The target is a DNA-binding protein from Pseudomonas, possibly a single domain of it, and the binder is a nanobody.

Target sequence: MMEAVTGTIKVYNRNTREGLIALDGDDELVCLDHLSSAYTRWREGQRVQFARIHRPKGVFAFRIRLI

Starting binder sequence: QVQLVESGGGLVQAGGSLRLSCAVSGRTFSPTAMGWFRQAPGKEREFVATIITIVNIALYADSVKGRFTISRDTAKNMVFLQMNSLKIEDTALYYCAVRYGKLGTMLYSESGYDYWGQGTQVTVSS

Modelled complex:
Amino acid sequence: MMEAVTGTIKVYNRNTREGLIALDGDDELVCLDHLSSAYTRWREGQRVQFARIHRPKGVFAFRIRLI
Amino acid sequence: QVQLVESGGGLVQAGGSLRLSCAVSGRTFSPTAMGWFRQAPGKEREFVATIITIVNIALYADSVKGRFTISRDTAKNMVFLQMNSLKIEDTALYYCAVRYGKLGTMLYSESGYDYWGQGTQVTVSS
């Protein structure tokens, strides 16, 4: 069970509903897509709390919320 | 071993266009990021563009936004750089680079990439 982590939206494409989150405290980027969140107005610089999930194609965020 | 082969460089007049290609071989699975860097005489190698393969996201240096487009051919494991509205300042040796494994925040930096091509020269004349 992974604890919630925090990070910053680096980029989000509203057309594809795909993006990247820079994880706090590590040099890791975490992916997000439509399965990560129904919200479509993410913007670079927004601070978020989220959990990480391993999917076949990579590590994705889910349960993303603004903080 | 992973091999990257760039092609498509050459001499072009300012305002013109060029399309670079990079073929990636040596692994049965795709890189997580595929990108382009460039190095002009007397300068450090600098980030140009990268495409993330896990989610379809392209990242660009500010100096090339709106003029350059990165794209990929997944079936052929190739990455391309379409360079339009070329300027004399775009003259450089252009390198293809790839990253395998976990994505890191270093995608804008040389240290974010595992394997590199030998480079292809782009020369823009007035």
């Amino acid at each position: 069970m992974m604890e919630a982590v925090t990070g910053t939206i680096k980029v989000y494409n509203r057309n594809t509903r795909e993006g990247l989150i820079a994880l706090d405290g590590d040099d890791e980027l975490v992916c997000l897509d439509h399965l990560s969140s129904a919200y479509t107005r993410w913007r670079e610089g927004q601070r978020v709390q989220f959990a990480r999930i391993h999917r076949p194609k990579g590590v994705f965020a889910f349960r993303i919320r603004l903080i | 071993q992973v091999q990257l082969v760039e092609s498509g460089g050459g001499l072009v007049q300012a305002g013109g266009s060029l399309r670079l290609s990079c073929a990636v071989s040596g692994r049965t699975f795709s890189p997580t990021a595929m990108g382009w860097f460039r190095q002009a005489p007397g300068k450090e190698r600098e980030f140009v563009a990268t495409i993330i393969t896990i989610v379809n996201i392209a990242l660009y240096a500010d100096s090339v936004k709106g003029r350059f487009t990165i794209s990929r051919d997944t079936a052929k494991n190739m990455v391309f750089l379409q360079m339009n509205s070329l300027k004399i300042e775009d003259t450089a040796l252009y390198y293809c680079a790839v990253r395998y494994g976990k994505l890191g925040t270093m995608l804008y930096s040389e240290s974010g990439y595992d394997y590199w091509g030998q480079g292809t020269q782009v020369t823009v004349s007035s």

The structures and the changes in binding described here are all computed, reflecting how a structure prediction model rates each variant's interface, and none of them has been measured.

If G104D is introduced into the binder, binding to the target is predicted to improve. Position 104, counting straight along the chain, sits in CDR3, the nanobody's third variable loop. Glycine there only grazes the target's Asp27, Glu28 and Leu29, while the new aspartate rests against Asp27. The gain probably comes from having a side chain at all, since a negative charge has no obvious partner beside two acidic residues. Asp104 is carried forward.

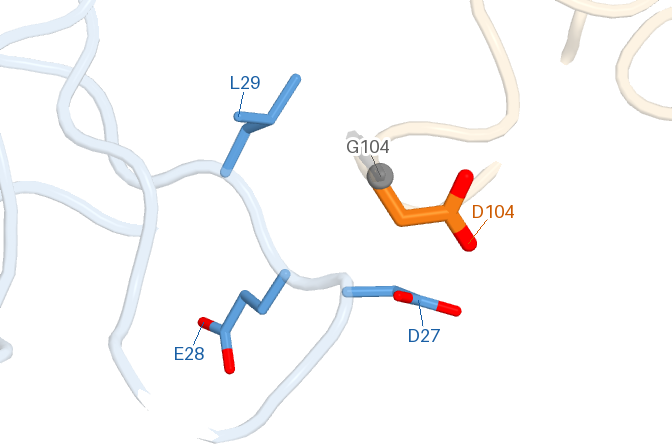
G104D in close-up, with the old side chain in gray, the new one in orange, and the target's Asp27, Glu28 and Leu29 in blue. Here and below, any dashes link polar atoms that lie close in one sampled model; the text goes by what most predictions agree on, which may be fewer bonds.

Once the I52Y/L59G/D104W/L107I variant is considered, binding is expected to decrease sharply relative to the incumbent. Tyr52, in CDR2, gains contact with the target's Leu20, and Trp104 spreads over Lys10, Leu20, Ala22, Asp27 and Leu29. But two backbone pairings in CDR3 disappear, Leu103 with Leu29 and Thr105 with Asp27, and Gly59 and Ile107 touch nothing steadily. The bulky tryptophan may push the loop out of register, though four edits came together. The incumbent stays.

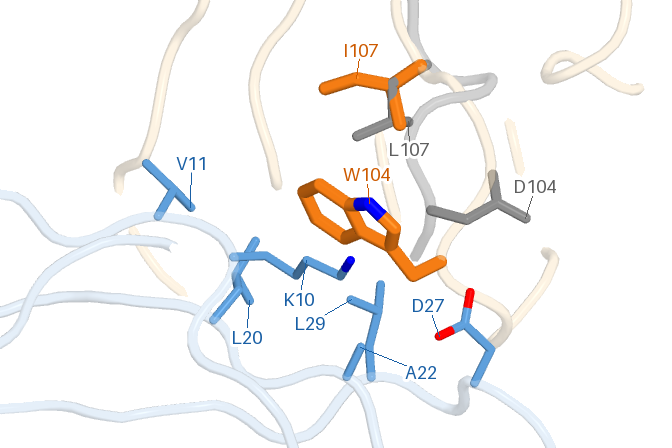
D104W and L107I, with the old binder laid onto the new pose, near the target's Lys10, Leu20, Ala22, Asp27 and Leu29.

D104T on the binder: predicted binding is flat versus the incumbent. Threonine rests against the target's Asp27 just as aspartate does. The two are similar in size, which suggests that a modest side chain matters more here than a charge. The incumbent keeps Asp104.

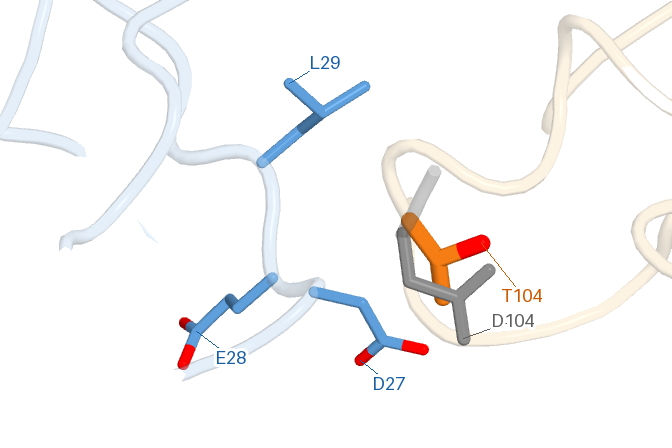
D104T in close-up, beside the target's Asp27, Glu28 and Leu29.

The V55M/L59S/D104A/T105Q variant is predicted to be a much weaker binder than the incumbent. Gln105 looks busy: its side chain hydrogen-bonds to the backbone of the target's Leu23, Asp26 and Glu28, and it still pairs with Asp27. Met55, in CDR2, swaps Val55's contact with Phe60 for one with Leu20, while neighboring Ile54 loses Cys31 and Phe60. That lost greasy contact may outweigh the new polar bonds, but no single edit can be blamed. The incumbent stands.

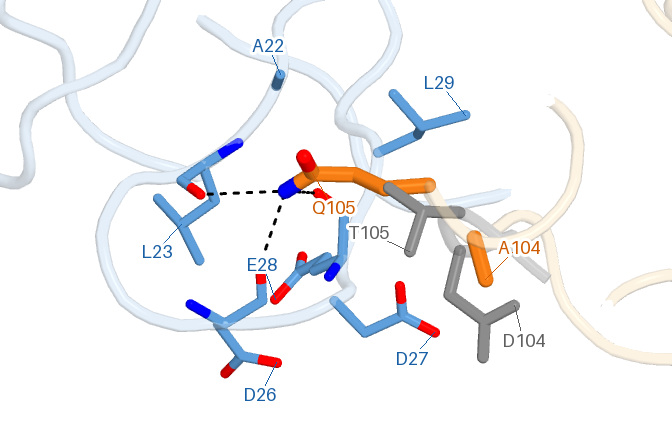
T105Q and D104A in close-up, with the target's Ala22, Leu23, Asp26, Asp27, Glu28 and Leu29.

If I54P/R99Y is introduced into the binder, binding to the target is predicted to weaken. Pro54 keeps Ile54's contacts with the target's Cys31, Lys57 and Phe60 but loses the backbone hydrogen bond to Lys57. That loss may contribute. Residue 99, in CDR3, has no steady target contact before or after, so the contacts say nothing about its share. Neither edit is kept.

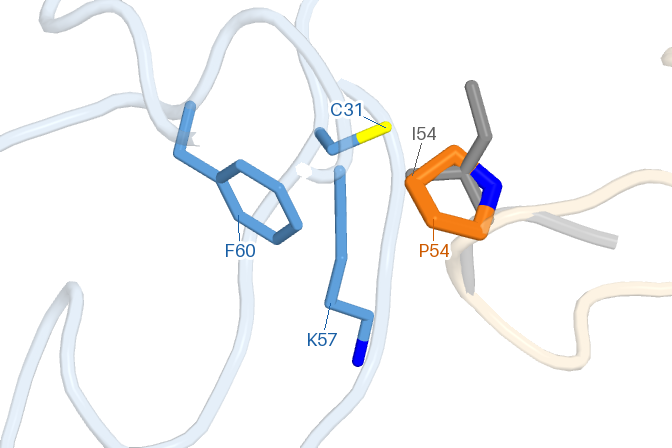
I54P in close-up, against the target's Cys31, Lys57 and Phe60.

Once the T32K variant is considered, binding is expected to stay level with the incumbent. Thr32, in CDR1, has no steady contact with the target. Lysine is long enough to brush the target's Lys57, but two positive charges have little to offer each other, which fits the lack of change. Thr32 remains.

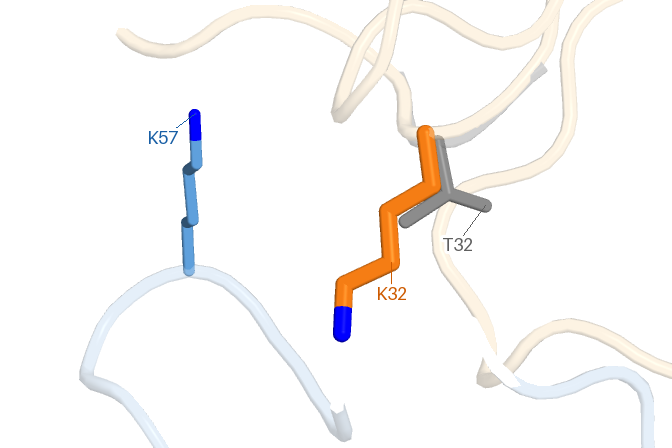
T32K in close-up, near the target's Lys57.

I54P/D104T on the binder: predicted binding is flat versus the incumbent. This time Pro54 holds Cys31, Lys57 and Phe60 and also keeps the backbone bond to Lys57. Thr104 stays against Asp27, and Ile52 gains contact with Leu20, while Tyr108 lets go of Lys10. Proline is evidently tolerated here, perhaps because it still offers a compact, greasy surface. The incumbent is unchanged.

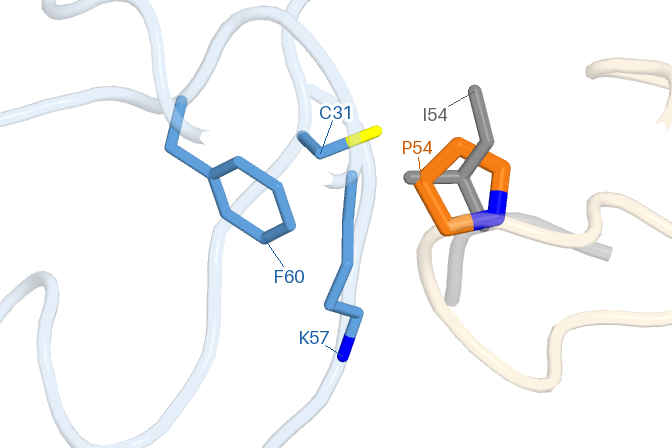
I54P in close-up, in the variant that also carries D104T, with the target's Cys31, Lys57 and Phe60.

The I54L/L59V/L103T/L107I variant is predicted to be a weaker binder than the incumbent. Several contacts actually grow: Leu54 adds the target's Gly58, and Thr103 and Ile107 both settle against Leu29. However, residue 54 loses its backbone bond to Lys57, and Asn56 loses its own to Glu18. The missing Lys57 bond is a plausible factor, but the four edits are not separated. None is kept.

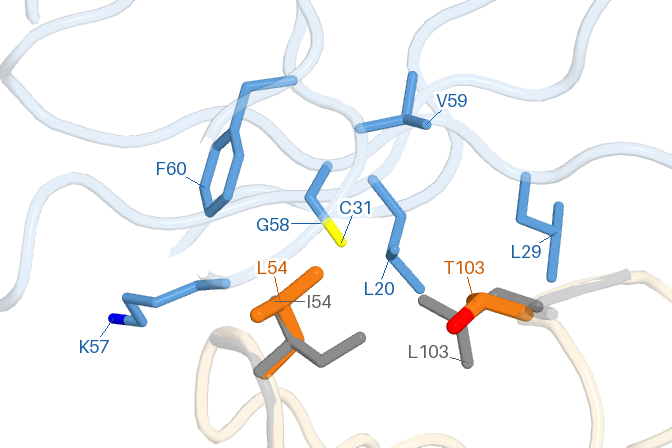
I54L and L103T in close-up, with the target's Leu20, Leu29, Cys31, Lys57, Gly58 and Phe60 among the residues drawn.

If I52P/V55N/N56S/T105D is introduced into the binder, binding to the target is predicted to weaken severely. The model can no longer place the complex with confidence, so there are no new contacts to compare. In the incumbent, Val55 nestles against the target's Glu18, Cys31 and Phe60, and polar asparagine is a poor substitute for a greasy side chain there. That may be part of the story, alongside three other edits. The incumbent stays.

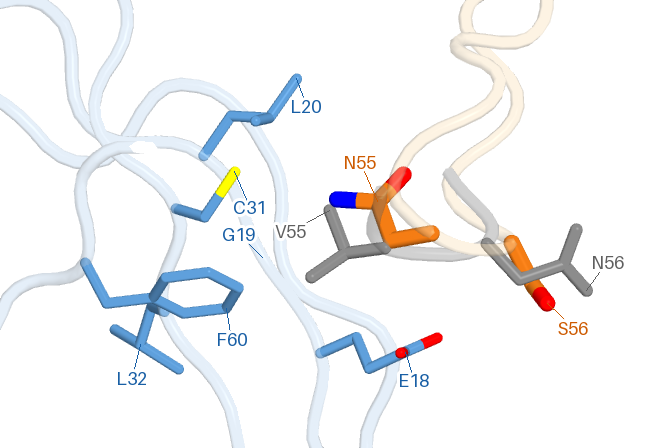
V55N and N56S in close-up, around the target's Glu18, Gly19, Leu20, Cys31, Leu32 and Phe60.

Once the T32K/I54P/A58T/D104T variant is considered, binding is expected to increase relative to the incumbent. Lys32 brushes the target's Lys57 and Gly58, Pro54 keeps all its predecessor's contacts, Thr104 stays on Asp27, and Ile52 gains Leu20. Against that, Asn56 loses its backbone bond to Glu18 and Tyr108 its contact with Lys10. T32K alone was flat, as was I54P with D104T. A58T is the new ingredient, yet residue 58 has no steady target contact, so the contacts don't settle where the gain arises. All four edits are carried forward.

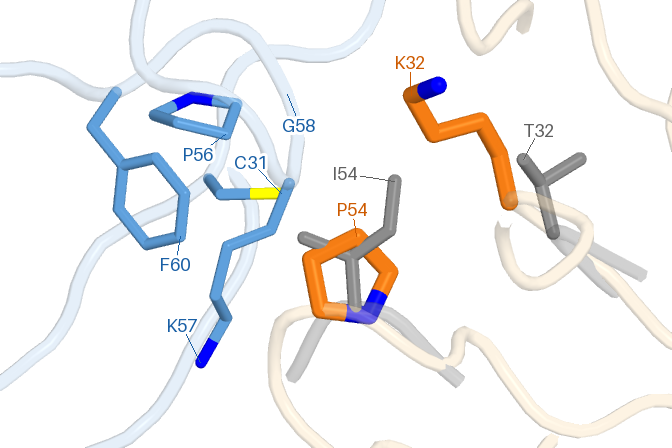
I54P and T32K in close-up, with the target's Cys31, Pro56, Lys57, Gly58 and Phe60.

V55T/K102T/L103I/M106I on the binder: predicted binding is far down versus the incumbent. Confidence in the complex collapses, leaving only the old contacts to reason from. Lys102, in CDR3, lies against the target's Glu28, and threonine gives up that favorable positive charge. This could hurt, but the edits at 55, 103 and 106 are equally open to suspicion. The incumbent holds.

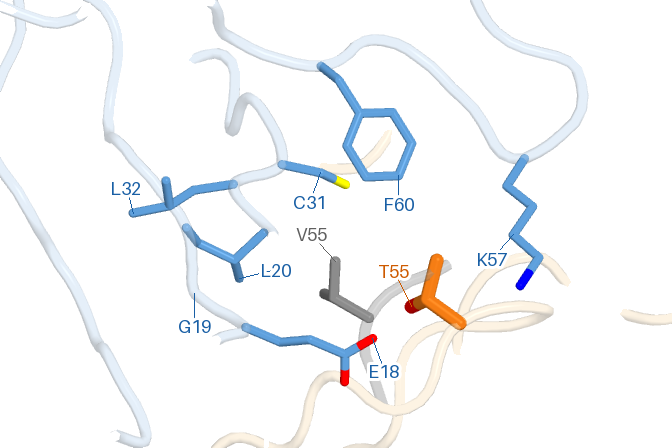
V55T in close-up, around the target's Glu18, Gly19, Leu20, Cys31, Leu32, Lys57 and Phe60.

The P54Y/V55Y/L103W/T105K variant is predicted to be a far weaker binder than the incumbent. Again the model finds no placement it trusts. Pro54 and Val55 are compact residues that share the target's Cys31 and Phe60, and two tyrosines are probably too large for the same space. The edits at 103 and 105, where the backbone pairs with Leu29 and Asp27, may add to the damage. Nothing is kept.

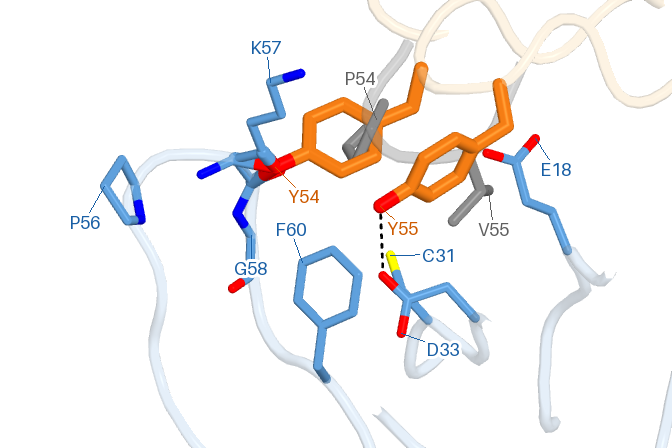
V55Y and P54Y in close-up, with the target's Glu18, Cys31, Asp33, Pro56, Lys57, Gly58 and Phe60.

If K32S/P54I/L103I/T105S is introduced into the binder, binding to the target is predicted to weaken. Ile54 reproduces proline's contacts, Ile103 adds contact with the target's Leu29, and Asn56 regains its backbone bond to Glu18. On the other side, Ser32 reaches nothing, and Ser105 keeps its backbone pairing with Asp27 but loses touch with Leu29. Serine's smaller side chain likely explains that lost contact, though not necessarily the whole result. The incumbent stays.

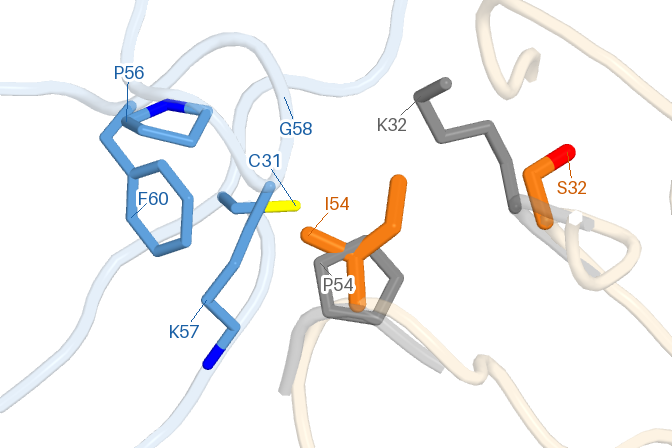
P54I and K32S in close-up, near the target's Cys31, Pro56, Lys57, Gly58 and Phe60.

Once the K32Y/V55K variant is considered, binding is expected to decrease sharply relative to the incumbent. The complex is no longer confidently placed. Lysine at 55 might seem a match for the target's Glu18, but it must also replace valine against Cys31 and Phe60, where a charged side chain is probably unwelcome. K32Y came along too, so the blame is shared. Neither edit survives.

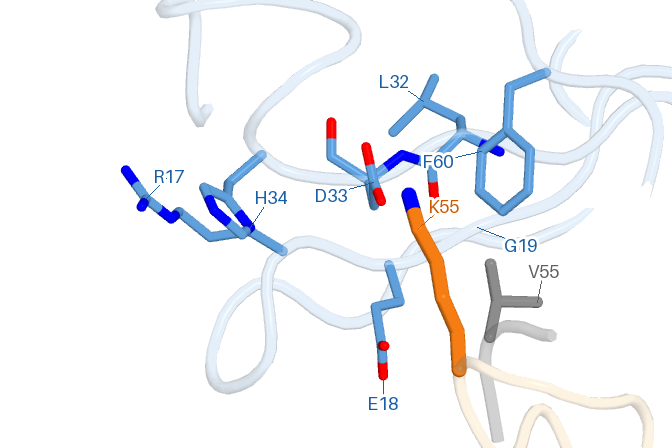
V55K, with the variant laid onto the earlier design's pose, near the target's Arg17, Glu18, Gly19, Leu32, Asp33, His34 and Phe60.

P54D/I57A on the binder: predicted binding is far down versus the incumbent. Asp54 still touches the target's Lys57 and keeps the backbone bond to it, but abandons Cys31 and Phe60. Ala57 retains only Leu20, where Ile57 also covered Val11, Glu18 and Gly19. Two greasy contact surfaces shrink at once, which probably outweighs a new hydrogen bond from Lys32's side chain to the backbone of Lys57. The incumbent remains.

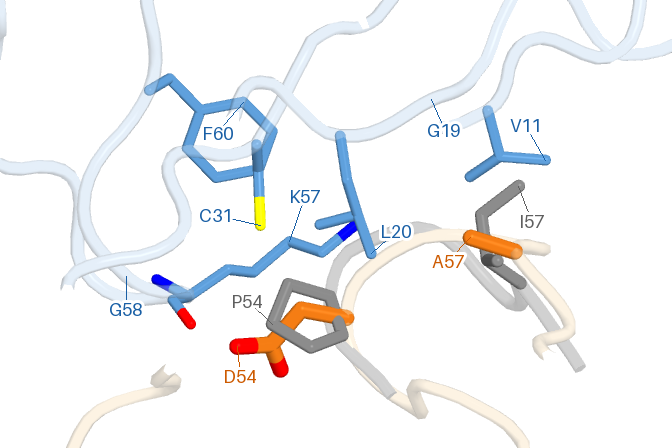
P54D and I57A in close-up, with the target's Val11, Gly19, Leu20, Cys31, Lys57, Gly58 and Phe60.

The K32S/P54I/V55I/L103I variant is predicted to be a much weaker binder than the incumbent. Ile55 keeps the target's Glu18, Cys31 and Phe60 and even adds Gly19 and Leu20. Its neighbors pay, however: Ile54 loses Cys31, Ile52 loses Leu20 and Ile57 loses Val11. Isoleucine's extra bulk may crowd the loop, although the other edits could contribute. The incumbent stands.

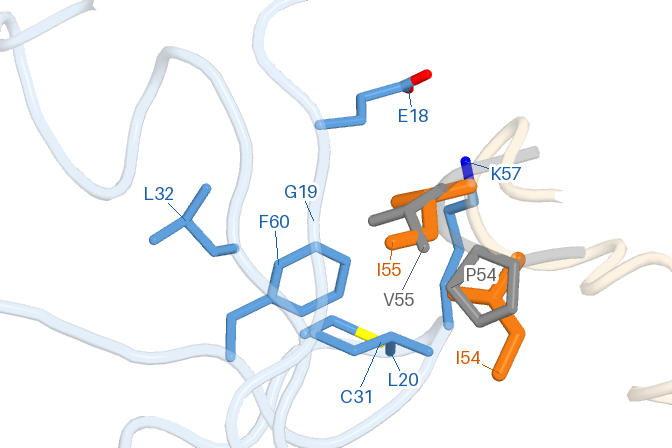
V55I and P54I in close-up, around the target's Glu18, Gly19, Leu20, Cys31, Leu32, Lys57 and Phe60.

If M106K/L107F is introduced into the binder, binding to the target is predicted to improve. Met106 merely skims the target's Asp27, whereas Lys106 forms a salt bridge with it, a natural match of opposite charges. Phe107 touches Leu29 as lightly as leucine did. Nearby, Thr104's side chain now hydrogen-bonds to Asp27, and Val55 gains Leu20. The salt bridge is the likeliest reason, though the edits were not tried apart. Both are carried forward.

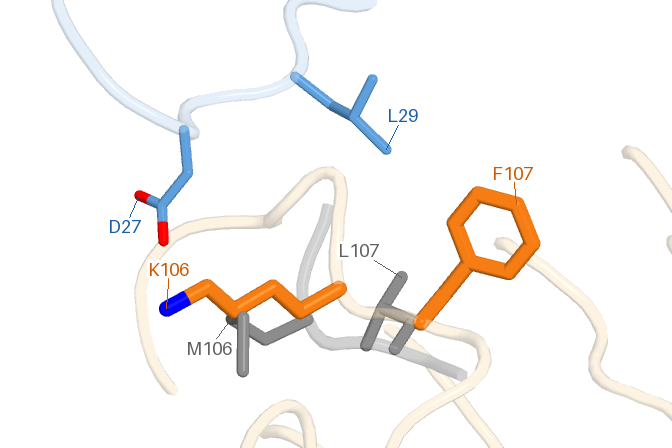
L107F and M106K in close-up, beside the target's Asp27 and Leu29.

Once the V55E variant is considered, binding is expected to decrease sharply relative to the incumbent. This edit stands alone, so the loss belongs to it. Val55 touches the target's Glu18, Leu20, Cys31 and Phe60; glutamate brings a negative charge toward Glu18 and into greasy company, and the model loses confidence in the complex. Valine stays.

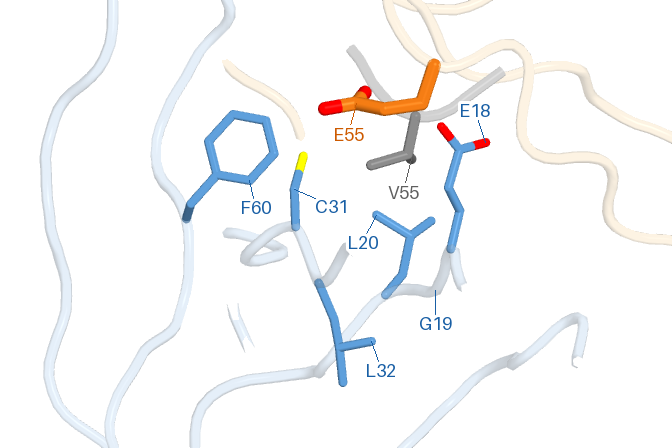
V55E in close-up, with the target's Glu18, Gly19, Leu20, Cys31, Leu32 and Phe60.

P54T/V55L/I57E/T105L on the binder: predicted binding is far down versus the incumbent. No trustworthy placement emerges. Ile57 lies against the target's Val11, Glu18, Gly19 and Leu20, so glutamate there probably meets both like charge and greasy neighbors. The other three edits also alter contact positions, and their shares can't be told apart. The incumbent is unchanged.

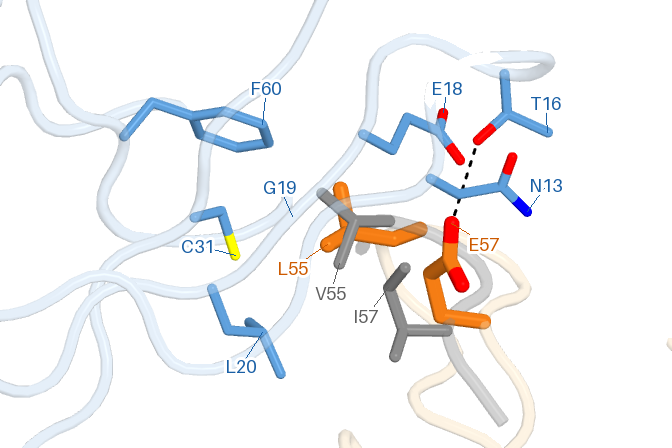
V55L and I57E in close-up, near the target's Asn13, Thr16, Glu18, Gly19, Leu20, Cys31 and Phe60.

The best design overall is therefore the one carrying T32K, I54P, A58T, G104T, M106K and L107F, predicted to bind far better than the starting nanobody.

Final binder sequence: QVQLVESGGGLVQAGGSLRLSCAVSGRTFSPKAMGWFRQAPGKEREFVATIITPVNITLYADSVKGRFTISRDTAKNMVFLQMNSLKIEDTALYYCAVRYGKLTTKFYSESGYDYWGQGTQVTVSS

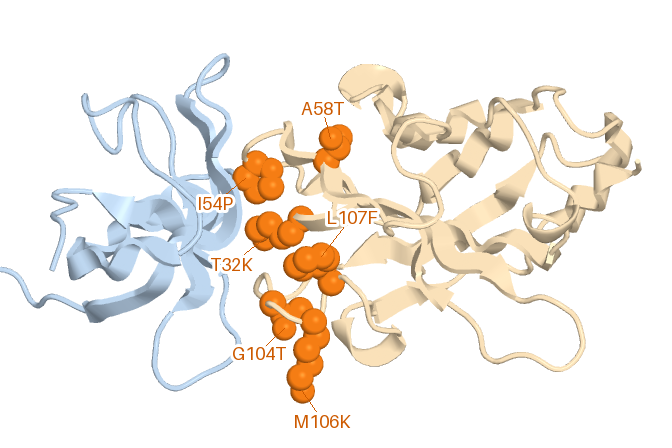
The whole final complex, with the target in pale blue, the binder in pale orange, and the side chains that differ from the start as orange spheres.

What the predictions favor is a binder with a compact, greasy CDR2 and a CDR3 that pairs with the target's backbone and answers its acidic residues. In CDR2, valine at 55 is the firmest preference: all eight replacements, whether polar, charged or larger, appear in sharply weaker variants, though only V55E was tested alone. Isoleucine at 57 covers Val11 through Leu20, and both variants that replace it lose heavily. Position 54 accepts proline or isoleucine against Cys31, Lys57 and Phe60; aspartate, tyrosine, threonine and leucine all occur in losing combinations. Isoleucine at 52 adds contact with Leu20.

In CDR3, Leu103 and Thr105 pair through their backbones with Leu29 and Asp27, and every variant that alters either one is predicted to be weaker, always with other edits present. Position 104 wants a modest side chain such as aspartate or threonine rather than glycine; tryptophan and alanine appear only in losing mixtures. Lysines suit 102 and 106, where the final model shows salt bridges to Glu28 and Asp27. The benefits of Lys32, Thr58 and Phe107 remain unproven individually.

The things to avoid are charge or bulk in the tight CDR2 contact, and counting contacts as if each were a gain. Gln105, Trp104 and Ile55 all add some, in variants predicted to bind much worse.